# Designing an antibody against a bacterial toxin-antitoxin system toxin

The target, the toxin component of a bacterial toxin-antitoxin system: MEFEFDSNKSAINKTKHGIDFIEAQKLWTDVNRIEISARTEDEARFLVIAKIADKHWSGVITYRNDKIRIISVRRSRNEEVKIYES

The starting antibody Fv, with heavy chain (HC) and light chain (LC) each numbered sequentially: VH: QVQLVQSGAEVKKPGSSVKVSCKASGGKRRIPGFSWVRQAPGQGLEWMGWIIFASGYTNYAQKFQGRVIITADESSNTAYMELNSLKSEDTAVYYCAKEVGFGIYRVNLPGGDVEDIWGQGTMVTVSS VL: DIVLTQTPLSLPVSLGDQASISCRSSQSVSPLIPHNHLHWYLQKPGQSPKLLIYKVSNRFSGVPDRFSGSGSGTDFTLKISRVEAEDLGVYFCSQGDENFRITFGAGTKLELK

A model of the two together, with the target as the first chain:
Amino acid sequence: MEFEFDSNKSAINKTKHGIDFIEAQKLWTDVNRIEISARTEDEARFLVIAKIADKHWSGVITYRNDKIRIISVRRSRNEEVKIYES
Amino acid sequence: QVQLVQSGAEVKKPGSSVKVSCKASGGKRRIPGFSWVRQAPGQGLEWMGWIIFASGYTNYAQKFQGRVIITADESSNTAYMELNSLKSEDTAVYYCAKEVGFGIYRVNLPGGDVEDIWGQGTMVTVSS
Amino acid sequence: DIVLTQTPLSLPVSLGDQASISCRSSQSVSPLIPHNHLHWYLQKPGQSPKLLIYKVSNRFSGVPDRFSGSGSGTDFTLKISRVEAEDLGVYFCSQGDENFRITFGAGTKLELK
Repeated sequence: MEFEFDSNKSAINKTKHGIDFIEAQKLWTDVNRIEISARTEDEARFLVIAKIADKHWSGVITYRNDKIRIISVRRSRNEEVKIYES
Repeated sequence: QVQLVQSGAEVKKPGSSVKVSCKASGGKRRIPGFSWVRQAPGQGLEWMGWIIFASGYTNYAQKFQGRVIITADESSNTAYMELNSLKSEDTAVYYCAKEVGFGIYRVNLPGGDVEDIWGQGTMVTVSS
Repeated sequence: DIVLTQTPLSLPVSLGDQASISCRSSQSVSPLIPHNHLHWYLQKPGQSPKLLIYKVSNRFSGVPDRFSGSGSGTDFTLKISRVEAEDLGVYFCSQGDENFRITFGAGTKLELK
């Protein structure tokens, strides 16, 4: 499983949300993670909801060239936690 | 247990529209969404589209793009499929189904819930 | 959209026979995209379809072990080691693309000779 991302966006994400895109790769170790279609006009995007320790995170990703491109990551909203825990 | 209950059979004239409902009941939480699939008499299955309840986000099969509208009423846990400009070839049984997929994927769940999560089907007959 | 080609479209059998049904996809199953996977359904007469095999080879709950799925890339097979009367019906393969758009094969009718 290979990841790609913009390193500047990763650093900004760390400052804004407390997680960079290297740490966010831990979402893919959660065997209970879910992936939800997230419509955009230009490219297909997905919301990955998973836990790291006891915290729920939501990552926006796309698939490119057999890699997972991480676009952004933040703490999950209550609605997203409900979907994950259902 | 979750059950998907669909509205009753309909007879329609060509050029008209039909709106089929699918209500999810039972279970501990609301269903996050489901697909619509149809089957003409003696024919195979055709996926029409799906909806995610929380967002109202839909995706439609190319064949039905522009003719199908899938909506949801989250308060009543009900989805609707409207098919416009009906033709005789639209005569089919219309199913709502969770097993097919609906824009949400749960990694490492073996086929989703252990319950039967297809609706009973709604026969729509289009004739003059 | 993905195109799934099933062969044969009709498979006459005697009870106790081994049966094999093929599904060929226009798009490879992805090892990366979790919802781009191949599944098998059985529809018995007068019933809604029911999930039989998910993600190529995994039997759904309650499915007998005489059913097995295999394959990779674009070529997939459903096998029944010893056909029983309850196995008669139409078998469909299905696959989702990266955008959760779903395709079904045309179906294979398993019927008595």

All structures and binding changes here are computed predictions, not laboratory measurements.

## Contacts on both chains

The first design changes HC arginine 29 to asparagine and LC isoleucine 33 to serine, and it ranks worse than the start. HC Arg29 originally rests against target Ser86, and LC Ile33 against target Tyr63. With both replaced, the complex cannot be modelled reliably, and neither substitution can be singled out. The start remains the current lead.

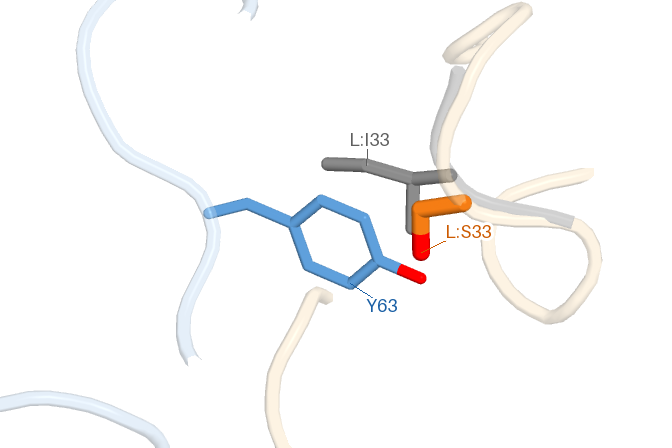
LC isoleucine 33 to serine near Tyr63, with the old side chain gray, the new one orange and target residues blue. The close-ups each come from a single predicted structure, whose polar contacts are dashed; a bond that most other predictions lack is treated as absent in the text.

HC serine 55 to phenylalanine ranks about the same. The serine has no lasting contact, whereas the ring reaches target Ile36, Glu80 and Ile83. The extra contact brings no predicted gain, so the serine stays.

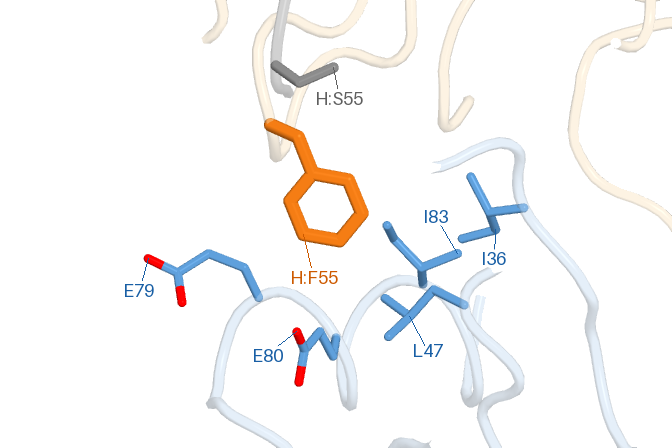
HC serine 55 to phenylalanine, with target Ile36, Glu80 and Ile83.

LC phenylalanine 100 to methionine ranks better and becomes the current lead. Both side chains touch target Phe46, but methionine trades target Ser37 for Glu35. HC Arg106 also gains a hydrogen bond to the target's Tyr84 backbone. A flexible chain may fit beside Phe46 more easily than a rigid ring.

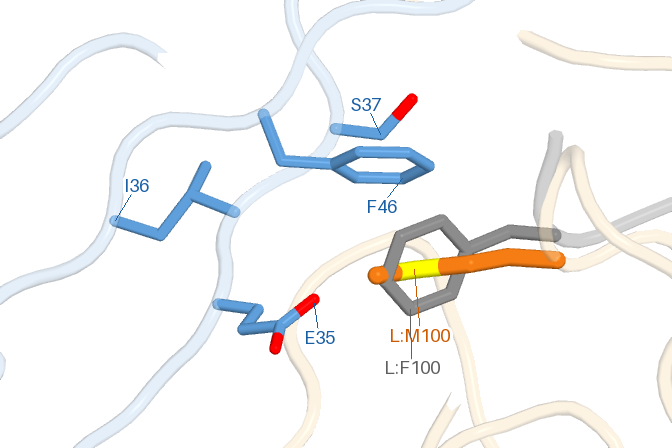
LC phenylalanine 100 to methionine, with target Glu35, Ser37 and Phe46.

## The loops around target Val31 to Arg39

HC valine 107 to serine is expected to hurt. Valine pairs backbones with target Arg33 and lies against it. Serine keeps the pairing and adds hydrogen bonds to the target's Val31 and Arg33 backbones, but loses the packing, while LC Pro34 and LC Met100 leave target Glu35. Valine's branched shape, which favors an extended backbone, may matter more than extra polar bonds.

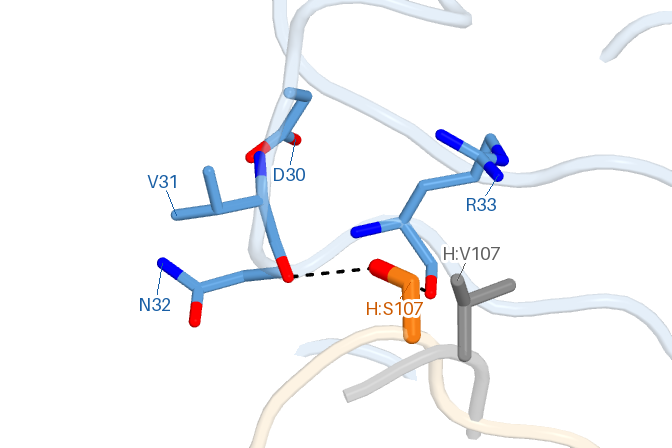
HC valine 107 to serine, with target Val31 and Arg33.

Next door, HC asparagine 108 to glycine ranks better and joins the current lead. Packing against target Val31 gives way to a backbone hydrogen bond with it, and the HC Ser55 backbone now bonds to target Arg39. Glycine's flexibility plausibly helps the loop settle along the target.

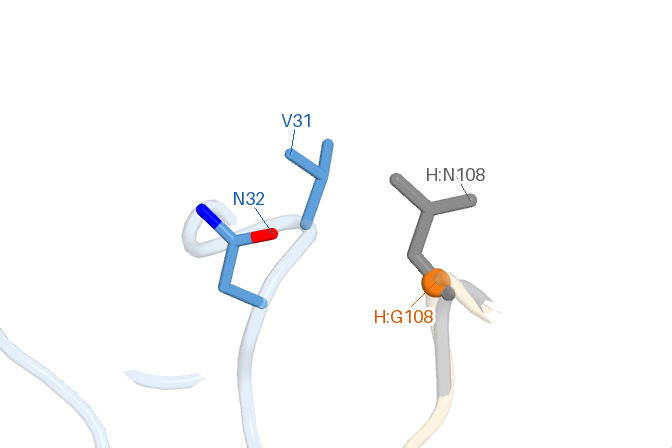
HC asparagine 108 to glycine, beside target Val31 and Asn32.

Combining HC tyrosine 57 to threonine with HC valine 107 to serine ranks far worse. The tyrosine spans target Ser37, Ala38 and Arg39; threonine only grazes Ser37, and the HC Ser55 bond disappears. HC Ser107 keeps valine's contacts this time. Losing the ring probably adds to the cost, though that substitution is never tried alone.

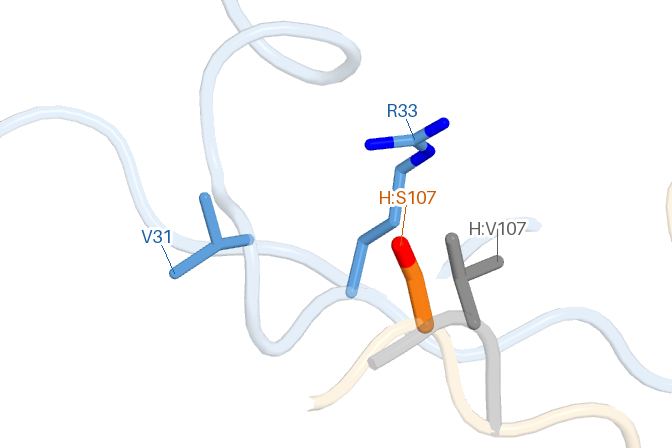
HC valine 107 to serine, near target Val31 and Arg33.

## The CDR1 and CDR2 loops

HC proline 32 to leucine together with LC leucine 32 to isoleucine is expected to help, and both enter the current lead. HC Leu32 meets target Ile83, making a hydrophobic contact where proline had no steady one. LC Ile32 holds target Tyr63, Asp66 and Lys67 but gives up Ile68. The new contact is an appealing explanation, but either change could be responsible.

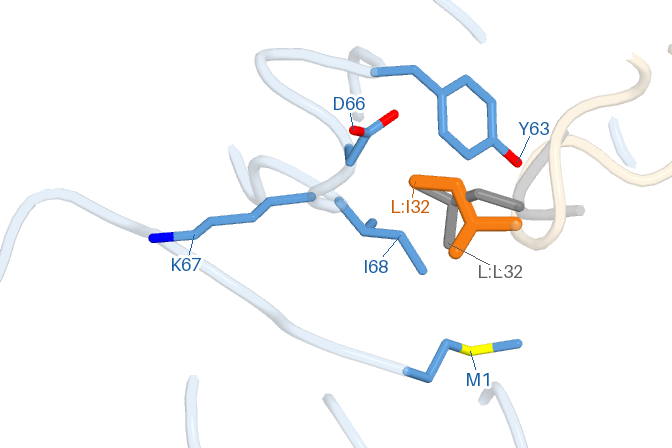
LC leucine 32 to isoleucine, with target Tyr63, Asp66, Lys67 and Ile68.

A design with HC serine 55 to phenylalanine and HC valine 107 to serine ranks worse. The ring touches target Ile36 but loses the backbone bond to Arg39, and HC Glu74 ends up near target Glu79, where like charges may repel. HC Ser107 again adds a bond to the target's Arg33 backbone, without rescuing the pair.

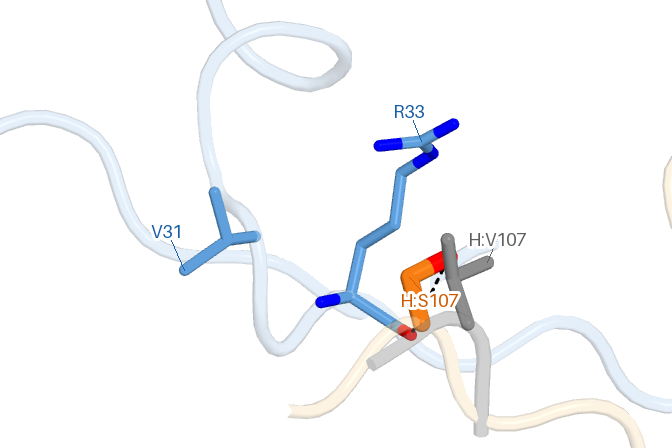
HC valine 107 to serine, beside target Val31 and Arg33.

## Around target Ile36 and Ser37

HC glycine 103 to proline is expected to hurt badly. The backbone hydrogen bond to target Ser37 survives, and the only contact lost is between LC Met100 and target Glu35. That hardly explains the drop; proline may strain a loop that needs glycine's freedom.

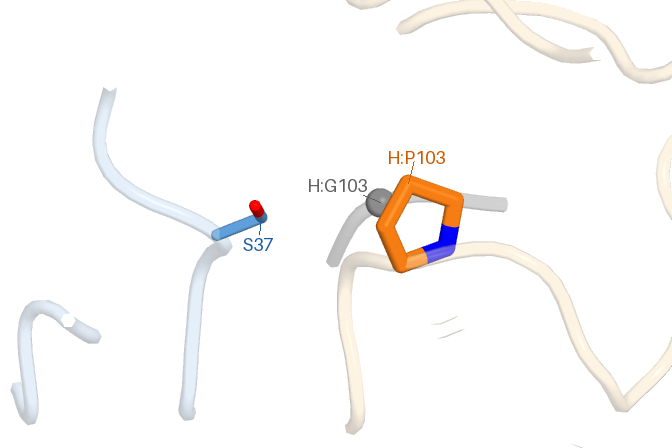
HC glycine 103 to proline, at target Ser37.

Alone on the current lead, HC serine 55 to phenylalanine ranks worse. The ring lies against target Ile36 and Ile83, but the Arg39 bond goes. The starting design had no such bond to lose, which may be why the same substitution was neutral there.

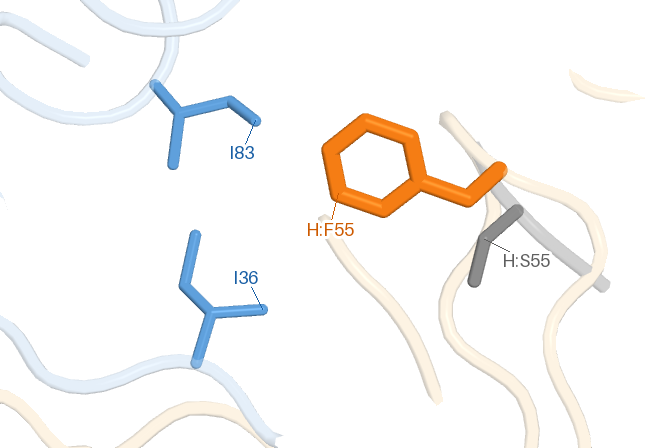
HC serine 55 to phenylalanine, with target Ile36 and Ile83.

Pairing HC serine 55 to phenylalanine with HC glycine 103 to proline ranks far worse. The ring reaches target Ile36, Glu80 and Ile83, yet the backbone bonds to Arg39 and Ser37 both vanish. Added surface contact does not appear to make up for them.

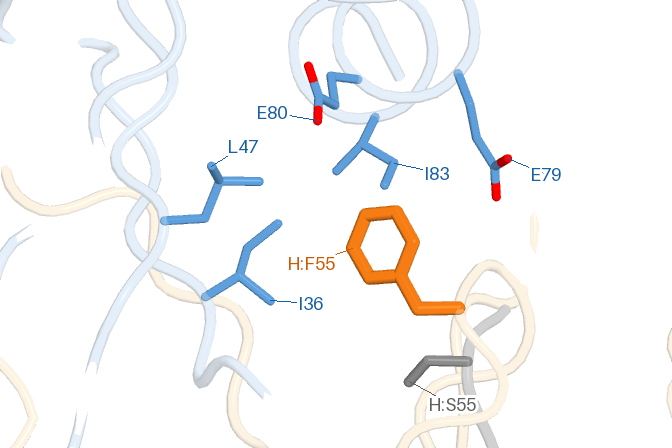
HC serine 55 to phenylalanine, near target Ile36, Glu80 and Ile83.

Changing LC methionine 100 to phenylalanine, the original residue, ranks far worse. The ring keeps target Phe46 and swaps Glu35 back for Ser37. The predictions thus prefer methionine in two different backgrounds.

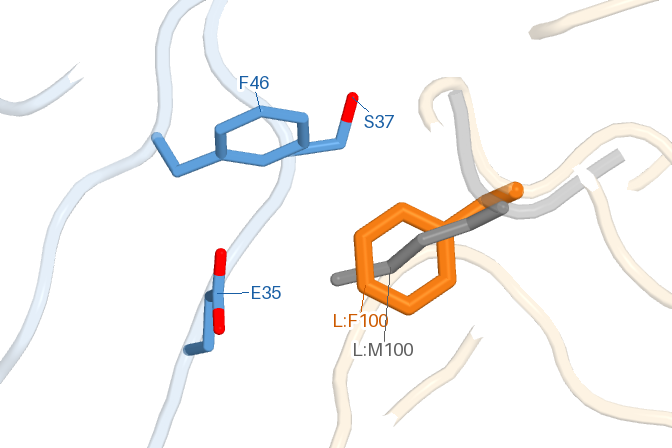
LC methionine 100 to phenylalanine, with target Glu35, Ser37 and Phe46.

## The target's Phe46 patch, strand edge and C-terminus

LC histidine 35 to arginine with LC glutamate 98 to valine is expected to hurt considerably. Histidine sits against target Phe46, while arginine finds no stable partner. Position 98 makes only glancing contacts either way. Losing the ring-to-ring contact is a plausible cause, though the pair is not separated.

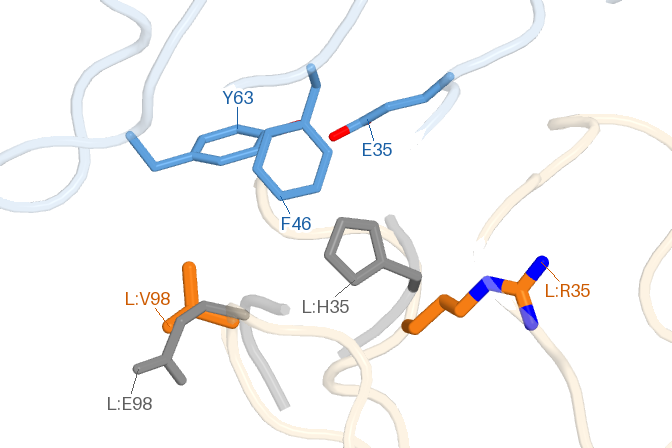
LC histidine 35 to arginine and LC glutamate 98 to valine, with target Glu35, Phe46 and Tyr63.

With HC glutamate 99 to leucine and HC glycine 103 to proline, the design ranks far worse. Neither residue at HC 99 steadily touches the target. Proline loses the bond to target Ser37, and HC Arg106 loses a bond to target Ser86. Since proline alone is already costly, this says little about the leucine.

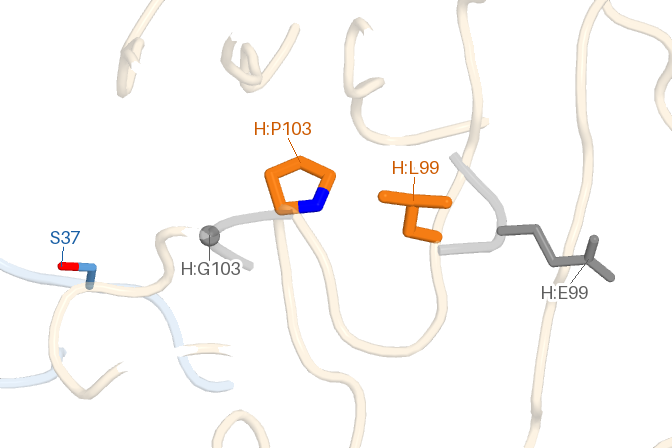
HC glycine 103 to proline and HC glutamate 99 to leucine, with target Ser37.

HC arginine 106 to leucine plus LC isoleucine 32 to tyrosine also ranks far worse, and yields no dependable model of the complex. The arginine lies against target Ile34 and hydrogen-bonds to Ile83 and the terminal Ser86, bonds a leucine side chain cannot make. Tyrosine might also crowd the site at target Tyr63, Asp66 and Lys67. Either could be responsible.

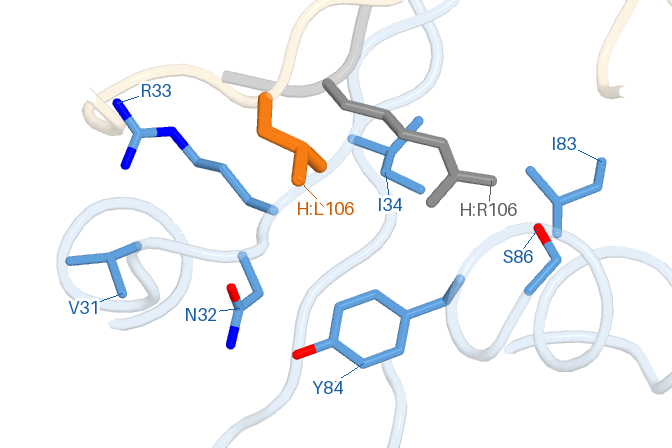
HC arginine 106 to leucine, with target Ile34, Ile83 and Ser86.

A large drop in rank follows HC arginine 30 to leucine with HC leucine 32 to phenylalanine. The arginine brushes target Glu79, Lys82, Ile83 and Ser86; its replacement brushes only Lys82. HC Phe32 still meets target Ile83. These small changes don't explain the result, though lost charge or added bulk may contribute.

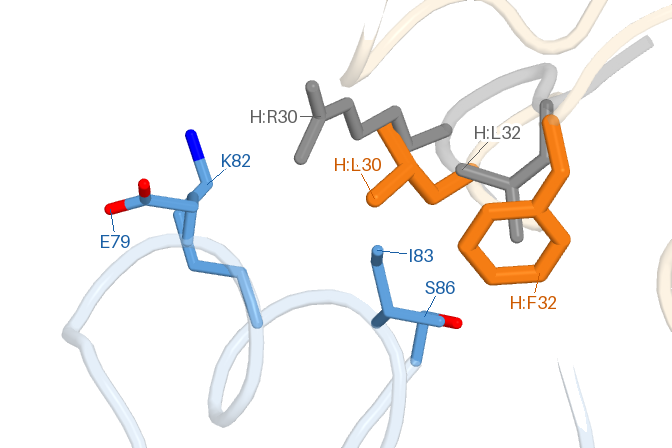
HC arginine 30 to leucine and HC leucine 32 to phenylalanine, with target Glu79, Lys82, Ile83 and Ser86.

HC glycine 103 to methionine is expected to hurt severely. The bond to target Ser37 persists, but HC Tyr57 loses Ser37 and LC Met100 loses target Glu35. Two very different replacements fare poorly, suggesting that this position needs glycine's small size or backbone freedom.

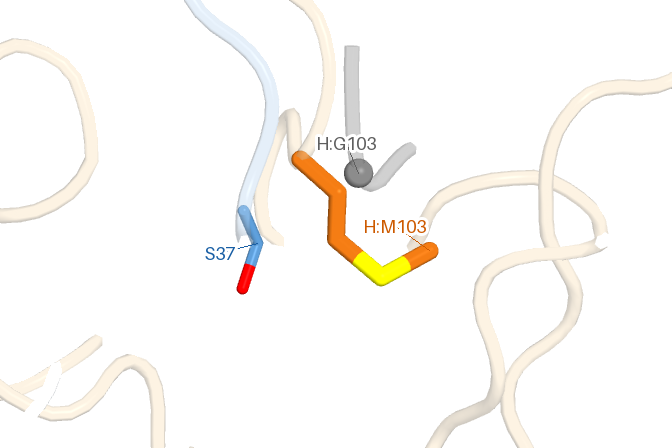
HC glycine 103 to methionine, at target Ser37.

## What this target wants from a binder

The best design carries HC proline 32 to leucine, HC asparagine 108 to glycine, LC leucine 32 to isoleucine and LC phenylalanine 100 to methionine. It ranks far better than the start, with a confidently predicted interface.

Its sequence: VH: QVQLVQSGAEVKKPGSSVKVSCKASGGKRRILGFSWVRQAPGQGLEWMGWIIFASGYTNYAQKFQGRVIITADESSNTAYMELNSLKSEDTAVYYCAKEVGFGIYRVGLPGGDVEDIWGQGTMVTVSS VL: DIVLTQTPLSLPVSLGDQASISCRSSQSVSPIIPHNHLHWYLQKPGQSPKLLIYKVSNRFSGVPDRFSGSGSGTDFTLKISRVEAEDLGVYFCSQGDENMRITFGAGTKLELK

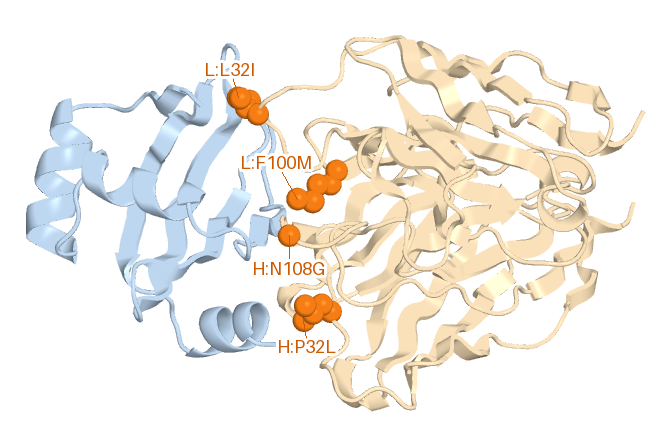
The whole final complex, with the target pale blue, the binder pale orange and side chains that differ from the start as orange spheres.

The predictions favor an HC CDR3 that runs along the target's strand edge, with HC Gly103, Tyr105, Val107 and Gly108 pairing backbones with target Ser37, Glu35, Arg33 and Val31. They prefer glycine at HC 103 and 108, valine at HC 107, small serine at HC 55, and flexible methionine at LC 100 against target Glu35 and Phe46.

On less direct evidence from paired substitutions, they favor rings at HC 57 over target Ser37 to Arg39 and at LC 35 against target Phe46, aliphatic side chains at HC 32 by target Ile83 and at LC 32 and 33 by target Tyr63, and arginines at HC 29, 30 and 106 near the target's C-terminus.

They disfavor proline or methionine at HC 103, serine at HC 107, and phenylalanine at HC 55 or LC 100, even where these add contacts.